Biochemist: A tryptophan lies on a strand at this site, close to a pair of loop cysteines. The target is a zinc finger CGNR domain-containing protein from Actinomycetes: MTFEFIADRPVLDFLPTLAERGHADVEQLTAPRDVADWAVQAGIVERPPAVDDAGLSHAKGLREAMFRLVQALINDTEPIRADRELVNAAAAEPLPALRLEADGVHRDGDLAAVLAVLARDCLELHASDDRLALRWCADEHCTRAFVDRSRGARRRWCGMRGCGDRAKAAAYRQRRRTPAP

The starting binder is a nanobody, numbered sequentially along its chain: DVQLVESGGGLVHPGGSLRLSCAASGRTFSSFIMGWFRQAPGKDREFVAAIYWIDGVTYYADSVQGRFTISRDNDKNSVYLQMNSLKPEDTAVYYCAAAGPKEPLLTPENAKYWGRGTQVTVSS

Co-folded model of the target and the binder:
């Protein structure tokens, strides 16, 4: 299982590390290494941070709190206090240190710094007009949220390979049916 | 065939306690919000308590905060409502309900599955 980075915002690529919620429920963060690898692949830090079992549990708990904040945004409801407080606490931690070098910007930080980037991105989403274009993928089994930047709010799918294929296949079969006499 | 089956209702005096159970079957609920509603005669169905199955985070209606506790048991695929310090105003039919993974909160409008209910009567 590989991580997919298709969203405009890092939090929206972190949330679906539990994929197909309520259907297949595919957990991609099964070991501490997976969190560290995700952080490097996401470009948040250049070196994998140390993560232990408590760190894995904390990262997954924060993921779920942020997922519920995104649910609340999409559904225009108030989030529960516990989730708001957990995300606020994570966002208050120091961010990765940035240094400009001859070959570009370098990023260094521990797990708390990685999670602070994600929690801050979640909070910035709440402050942004992006919140008004935040939508669930229309694919039946997908639980990715995305920001619809299309004209006329026409985008239906998150951009994952295979999302939308079932709808396109059904439309193709519909067009092939013979009209009734 | 998804089923939510409540049990544990009954008659109790004011100040007493009851424990309700909701046995879930027919699918996995690991990404669902599970919880309880109640409906008194002539009144609307109202929210009581909910638990997010995945991480065990809970929330409560103000009227029951501090008196009621919702919990879950993964092995028994069950949700429980411990009701302490019961008052006559808690008299109602109690319904177990579940909402899907895209819903932020459990509401009567977004609940996908419902139990048949169990009667709780608090009377002197």

Structural biologist: The structures are computed, and every verdict on binding is a prediction from a modelled interface, with nothing measured.

Biochemist: What does R27Y/V57I do to the nanobody?

Structural biologist: It ranks far worse. In CDR1, Tyr27 keeps arginine's hydrogen bond to the backbone of target Gly22, packs there and adds a bond to the His23 backbone. In CDR2, position 57 stays peripheral. These contacts don't explain the drop.

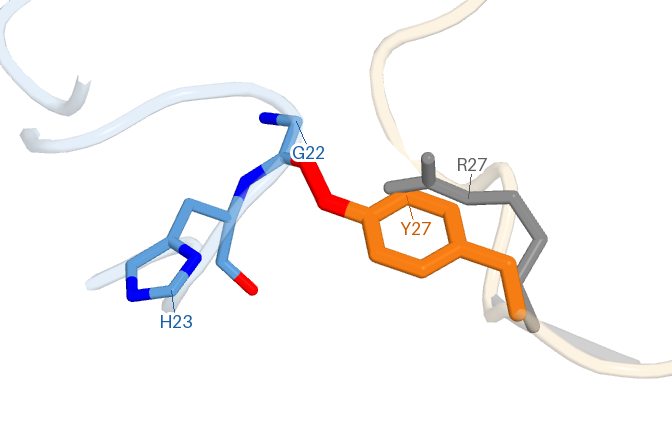
R27Y beside target Gly22 and His23, with the old side chain gray, the new one orange and target residues blue. In every panel, a dashed line is a polar contact in that particular model; the text follows the consensus of the predictions, so the two can differ.

Biochemist: And K102E/L105M, in CDR3?

Structural biologist: Predicted binding is much weaker. Lys102 packs against target Trp136 and Thr143 and bonds to Asn75 and the backbones of Cys137 and Cys142. Glutamate loses all that, plausibly because it is shorter and cannot donate to backbone carbonyls. Position 105 is marginal either way.

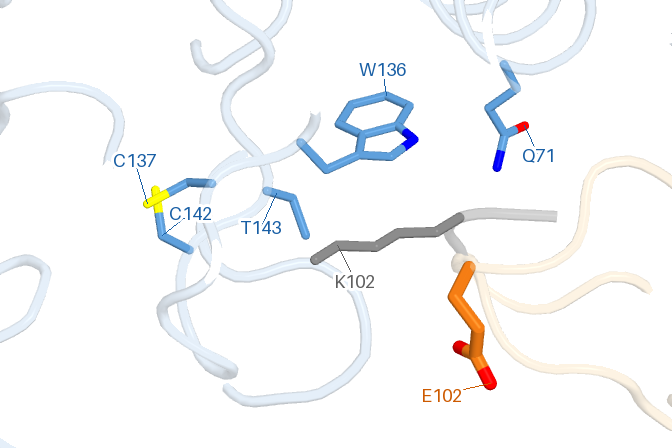
K102E with target Gln71, Trp136, Cys137, Cys142 and Thr143.

Biochemist: How about two prolines, S31P/E103P?

Structural biologist: The ranking is about the same, so the parent sequence stays. Pro31 gives up serine's hold on target Arg21 and Asp25, while Pro103 preserves a backbone bond to target Gln71. New packing by binder Phe32 may compensate.

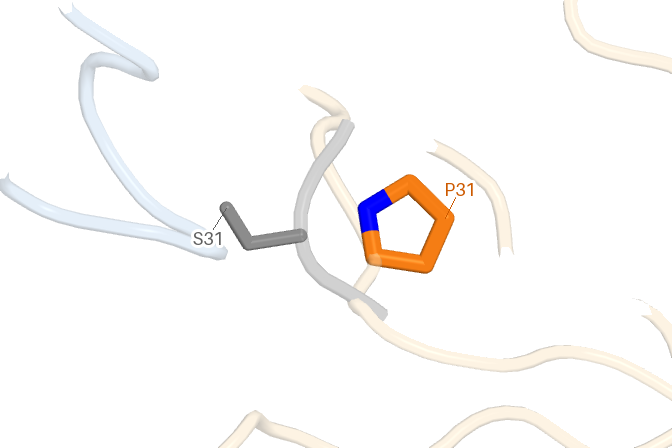
S31P, with the old binder laid onto the new pose and no target residue close enough to draw.

Biochemist: What about S31I/Y52F?

Structural biologist: That ranks worse. Ile31 finds no lasting contact, and binder positions 30 and 31 both lose their bonds to target Asp25. In CDR2, Phe52 still packs on target Arg68, so I suspect the rearranged CDR1, though the changes aren't separated.

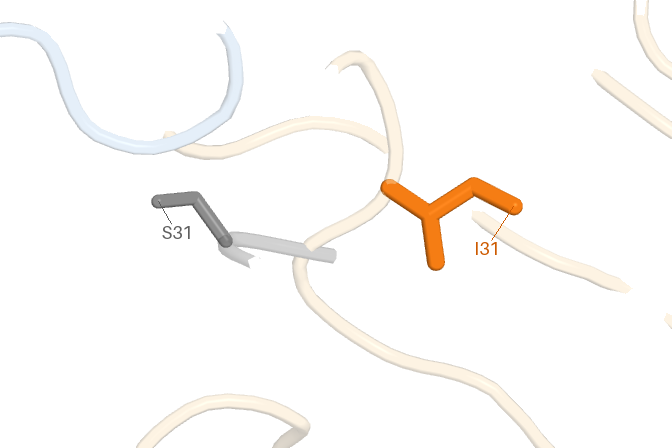
S31I, with the old binder laid onto the new pose and no target residue near enough to show.

Biochemist: And S31T alone?

Structural biologist: The modelled interface improves, making this the parent sequence. Threonine retains serine's contacts with target Arg21 and Asp25, and adds packing on Asp25 and a bond to the Gly22 backbone. Its methyl may settle the hydroxyl against this loop.

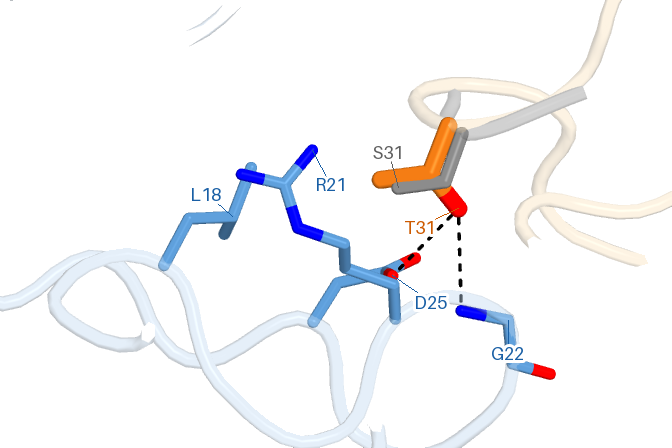
S31T among target Leu18, Arg21, Gly22 and Asp25.

Biochemist: What happens with M34V/P104N?

Structural biologist: It ranks better, and both changes carry forward. Pro104 packs on target Gln71, Asn75 and Thr77, whereas asparagine's amide hydrogen-bonds to Asn75, Thr77 and the Glu78 backbone. That suits a polar patch, but Val34, without steady target contact, could contribute indirectly.

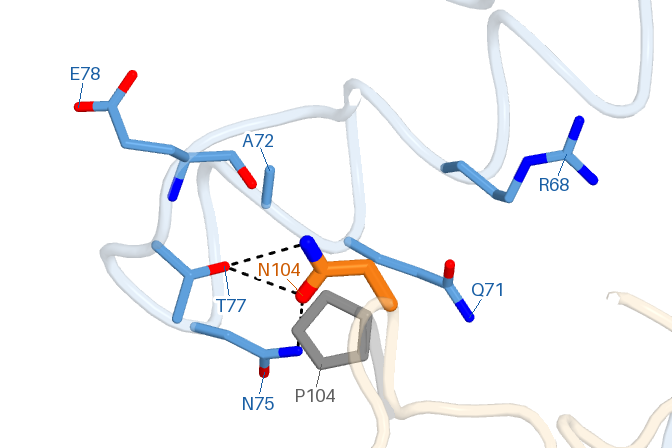
P104N with target Gln71, Ala72, Asn75, Thr77 and Glu78.

Biochemist: How does K102R fare?

Structural biologist: Predicted binding is essentially unchanged, and lysine stays. Arginine keeps target Asn75 and Trp136, exchanging Thr143 packing for bonds to the Cys137 and Cys142 backbones. Either long, positive side chain seems to fit.

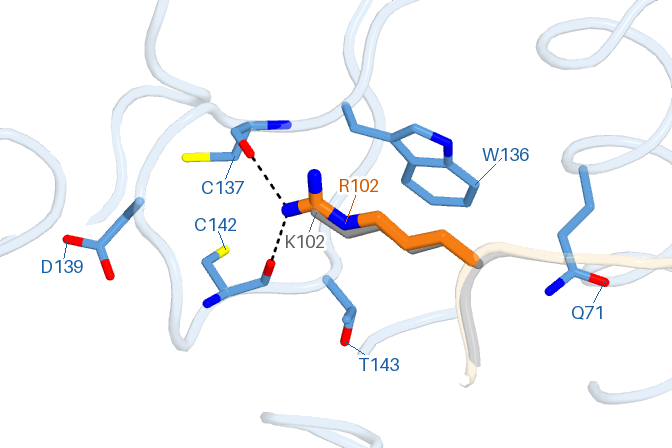
K102R near target Trp136, Cys137, Cys142 and Thr143.

Biochemist: And Y52I/N104L?

Structural biologist: The modelled interface deteriorates sharply. Ile52 keeps target Arg68 but loses tyrosine's packing on Ile80. Leu104 replaces asparagine's hydrogen bonds with packing on target Arg68, Ala72 and Ile80. Either the lost ring or the lost amide could be responsible.

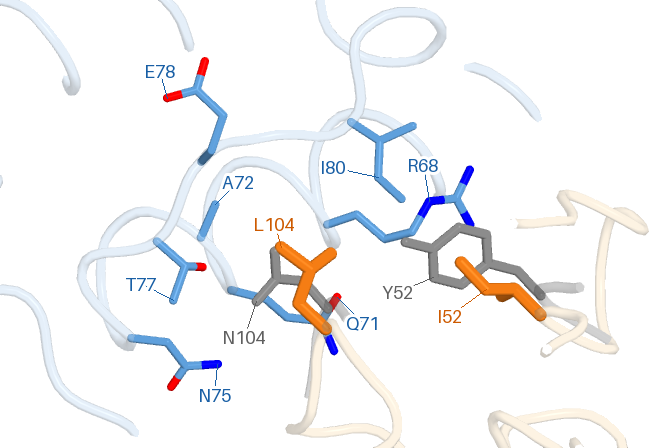
N104L and Y52I with target Arg68, Ala72, Asn75, Thr77, Glu78 and Ile80.

Biochemist: What about reversing a charge with E103R?

Structural biologist: It is expected to reduce affinity. The backbone bond to target Gln71 survives, but neighbouring binder Asn104 loses its bond to target Glu78. Extra positive charge may be unwelcome on this arginine-bearing face, though the contacts don't establish that.

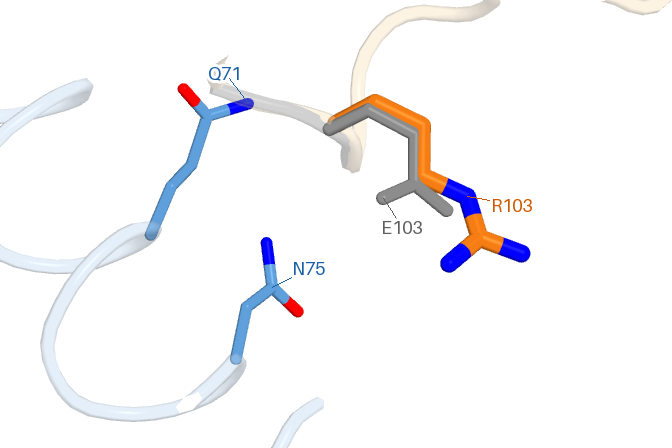
E103R beside target Gln71 and Asn75.

Biochemist: And the T31A/Y52R mutant?

Structural biologist: It ranks far worse, and the pose shifts. Alanine has no hydroxyl for target Gly22 or Asp25. Arg52 leaves target Arg68 and Ile80 and only grazes Thr77, perhaps repelled by Arg68. Two footholds go together, so the blame is uncertain.

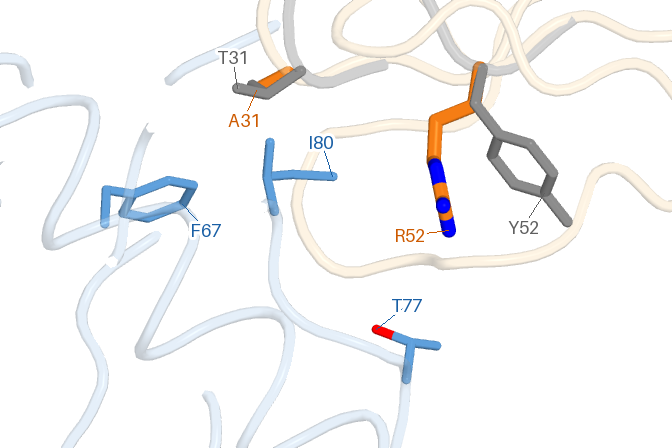
T31A and Y52R with target Phe67, Thr77 and Ile80, the old binder laid onto the new pose.

Biochemist: What does Y52E/L105K give?

Structural biologist: A far worse ranking, with no reliable placement of the binder. Tyr52's packing on target Arg68 and Ile80 would be hard for glutamate to reproduce, while Leu105 only brushes the target. Without a trustworthy pose, that explanation is tentative.

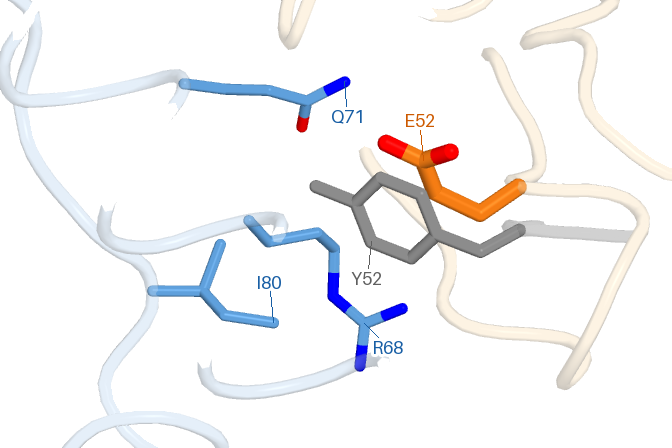
Y52E with target Arg68, Gln71 and Ile80.

Biochemist: How about T31F/Y52N?

Structural biologist: Predicted binding is much weaker, and the docking is uncertain here too. Phenylalanine removes the hydroxyl that bonds to target Gly22 and Asp25, and asparagine removes the ring against Arg68 and Ile80. I can't say what replaces those contacts.

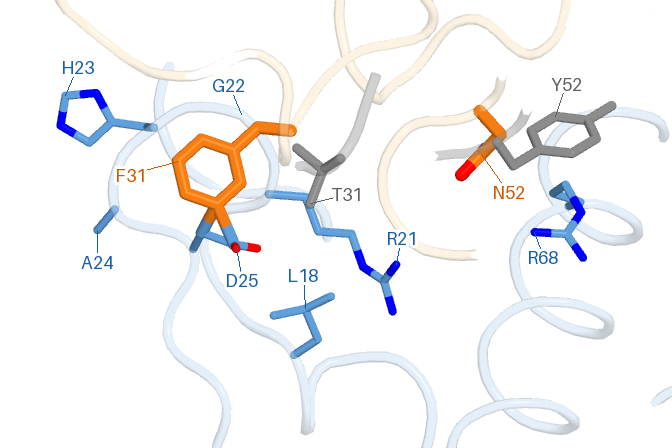
T31F and Y52N with target Arg21, Gly22, Asp25 and Arg68.

Biochemist: And D55R/E103Q?

Structural biologist: It is expected to hurt badly, and no dependable pose emerges. In the parent sequence, Asp55 in CDR2 forms a salt bridge with target Arg68, so arginine would bring like charges together. That is my suspect, as Glu103 bonds through its backbone, but Gln103 isn't cleared.

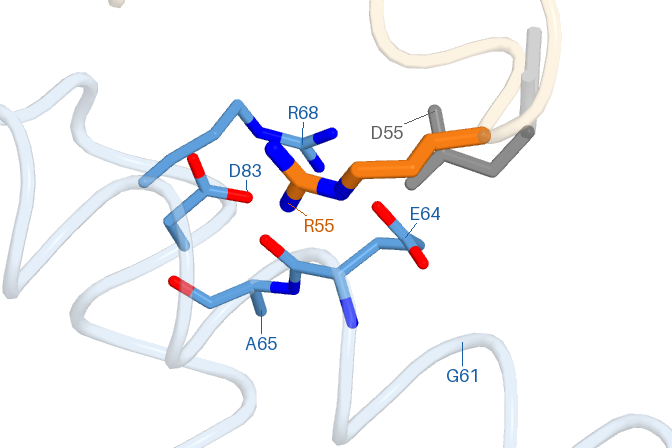
D55R near target Glu64, Arg68 and Asp83, with the mutant laid onto the earlier design's pose.

Biochemist: What does going back with T31S do?

Structural biologist: It ranks about level, and threonine stays. Serine keeps target Arg21 and the Asp25 hydrogen bond, losing the Gly22 bond and Asp25 packing. Threonine's earlier advantage therefore seems to depend on the surrounding sequence.

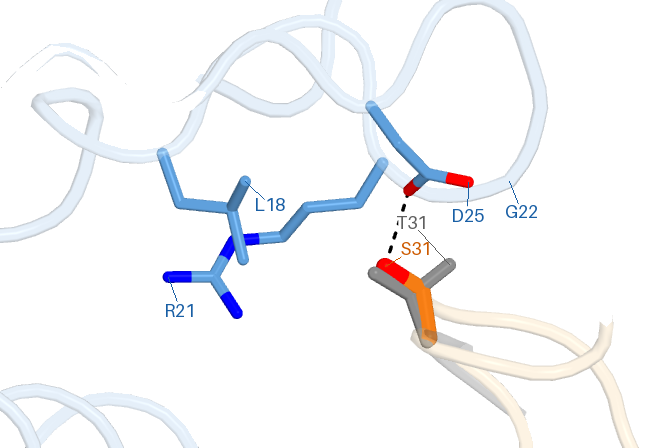
T31S among target Leu18, Arg21, Gly22 and Asp25.

Biochemist: And N104P/L106Y?

Structural biologist: It is expected to enhance affinity and becomes the parent sequence. The restored proline trades asparagine's hydrogen bonds for packing on target Gln71, Asn75 and Thr77. Tyr106 reaches Thr77, where leucine has no steady contact, and binder Tyr52 gains packing and a bond to Gln71. The wider contact may explain it, but neither change is isolated.

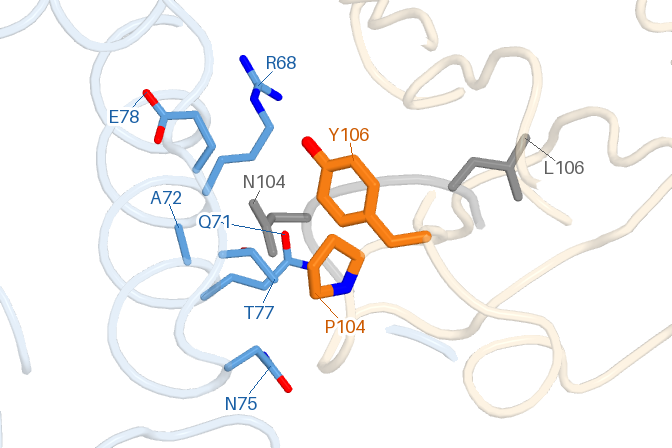
N104P and L106Y with target Gln71, Asn75, Thr77 and Glu78.

Biochemist: What about I33Y/P104S?

Structural biologist: That mutant ranks far worse. In CDR1, Tyr33 packs and bonds on target Gln71, which isoleucine only skims, but binder Tyr52 loses Gln71 and Ile80, suggesting the rings compete. Ser104 also keeps little of proline's packing.

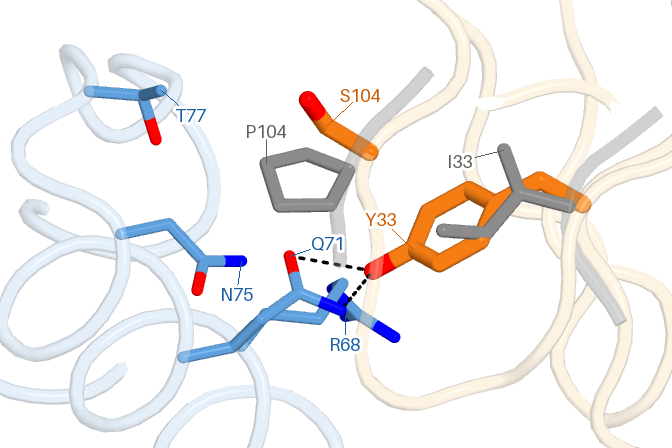
P104S and I33Y with target Arg68, Gln71, Asn75 and Thr77.

Biochemist: And P101A/P104L?

Structural biologist: The modelled interface deteriorates greatly. Ala101 keeps target Arg21, Phe67 and Gln71 but loses Gly22, while Leu104 loses Asn75 and Thr77. Removing two prolines may also loosen CDR3.

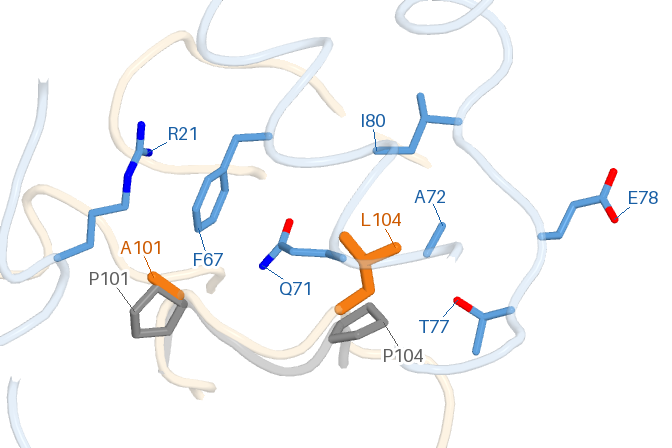
P101A and P104L with target Arg21, Phe67, Gln71, Ala72 and Thr77.

Biochemist: Which design comes out best overall?

Structural biologist: The one carrying S31T/M34V/L106Y, with position 104 back at proline. It ranks far better than the start, and its predicted interface is confident: DVQLVESGGGLVHPGGSLRLSCAASGRTFSTFIVGWFRQAPGKDREFVAAIYWIDGVTYYADSVQGRFTISRDNDKNSVYLQMNSLKPEDTAVYYCAAAGPKEPLYTPENAKYWGRGTQVTVSS

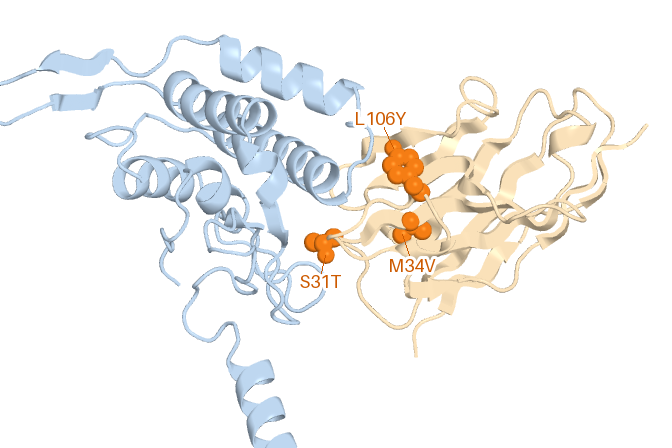
The final complex, target pale blue and binder pale orange, with side chains that differ from the start as orange spheres.

Biochemist: So what does this target want from a binder?

Structural biologist: The predictions favor a small hydroxyl residue at binder position 31, threonine or serine, working with Ser30 against target Asp25, while Arg27 holds the Gly22 backbone. In CDR2 they favor Tyr52 across target Arg68, Gln71 and Ile80, and acidic Asp55 opposite Arg68.

In CDR3, they favor Pro101 against target Arg21, Gly22 and Phe67, and lysine or arginine at 102 reaching Trp136 and the cysteine backbones. The target patch around Asn75 and Thr77 accepts asparagine at binder 104, or proline there, which does best alongside Tyr106.

They argue against arginine at binder 103. With less certainty, since these changes come in pairs, they also argue against an acid at 102, a base at 55, replacing Tyr52, large hydrophobic residues at 31, tyrosine at 27 or 33, and leucine or serine at 104.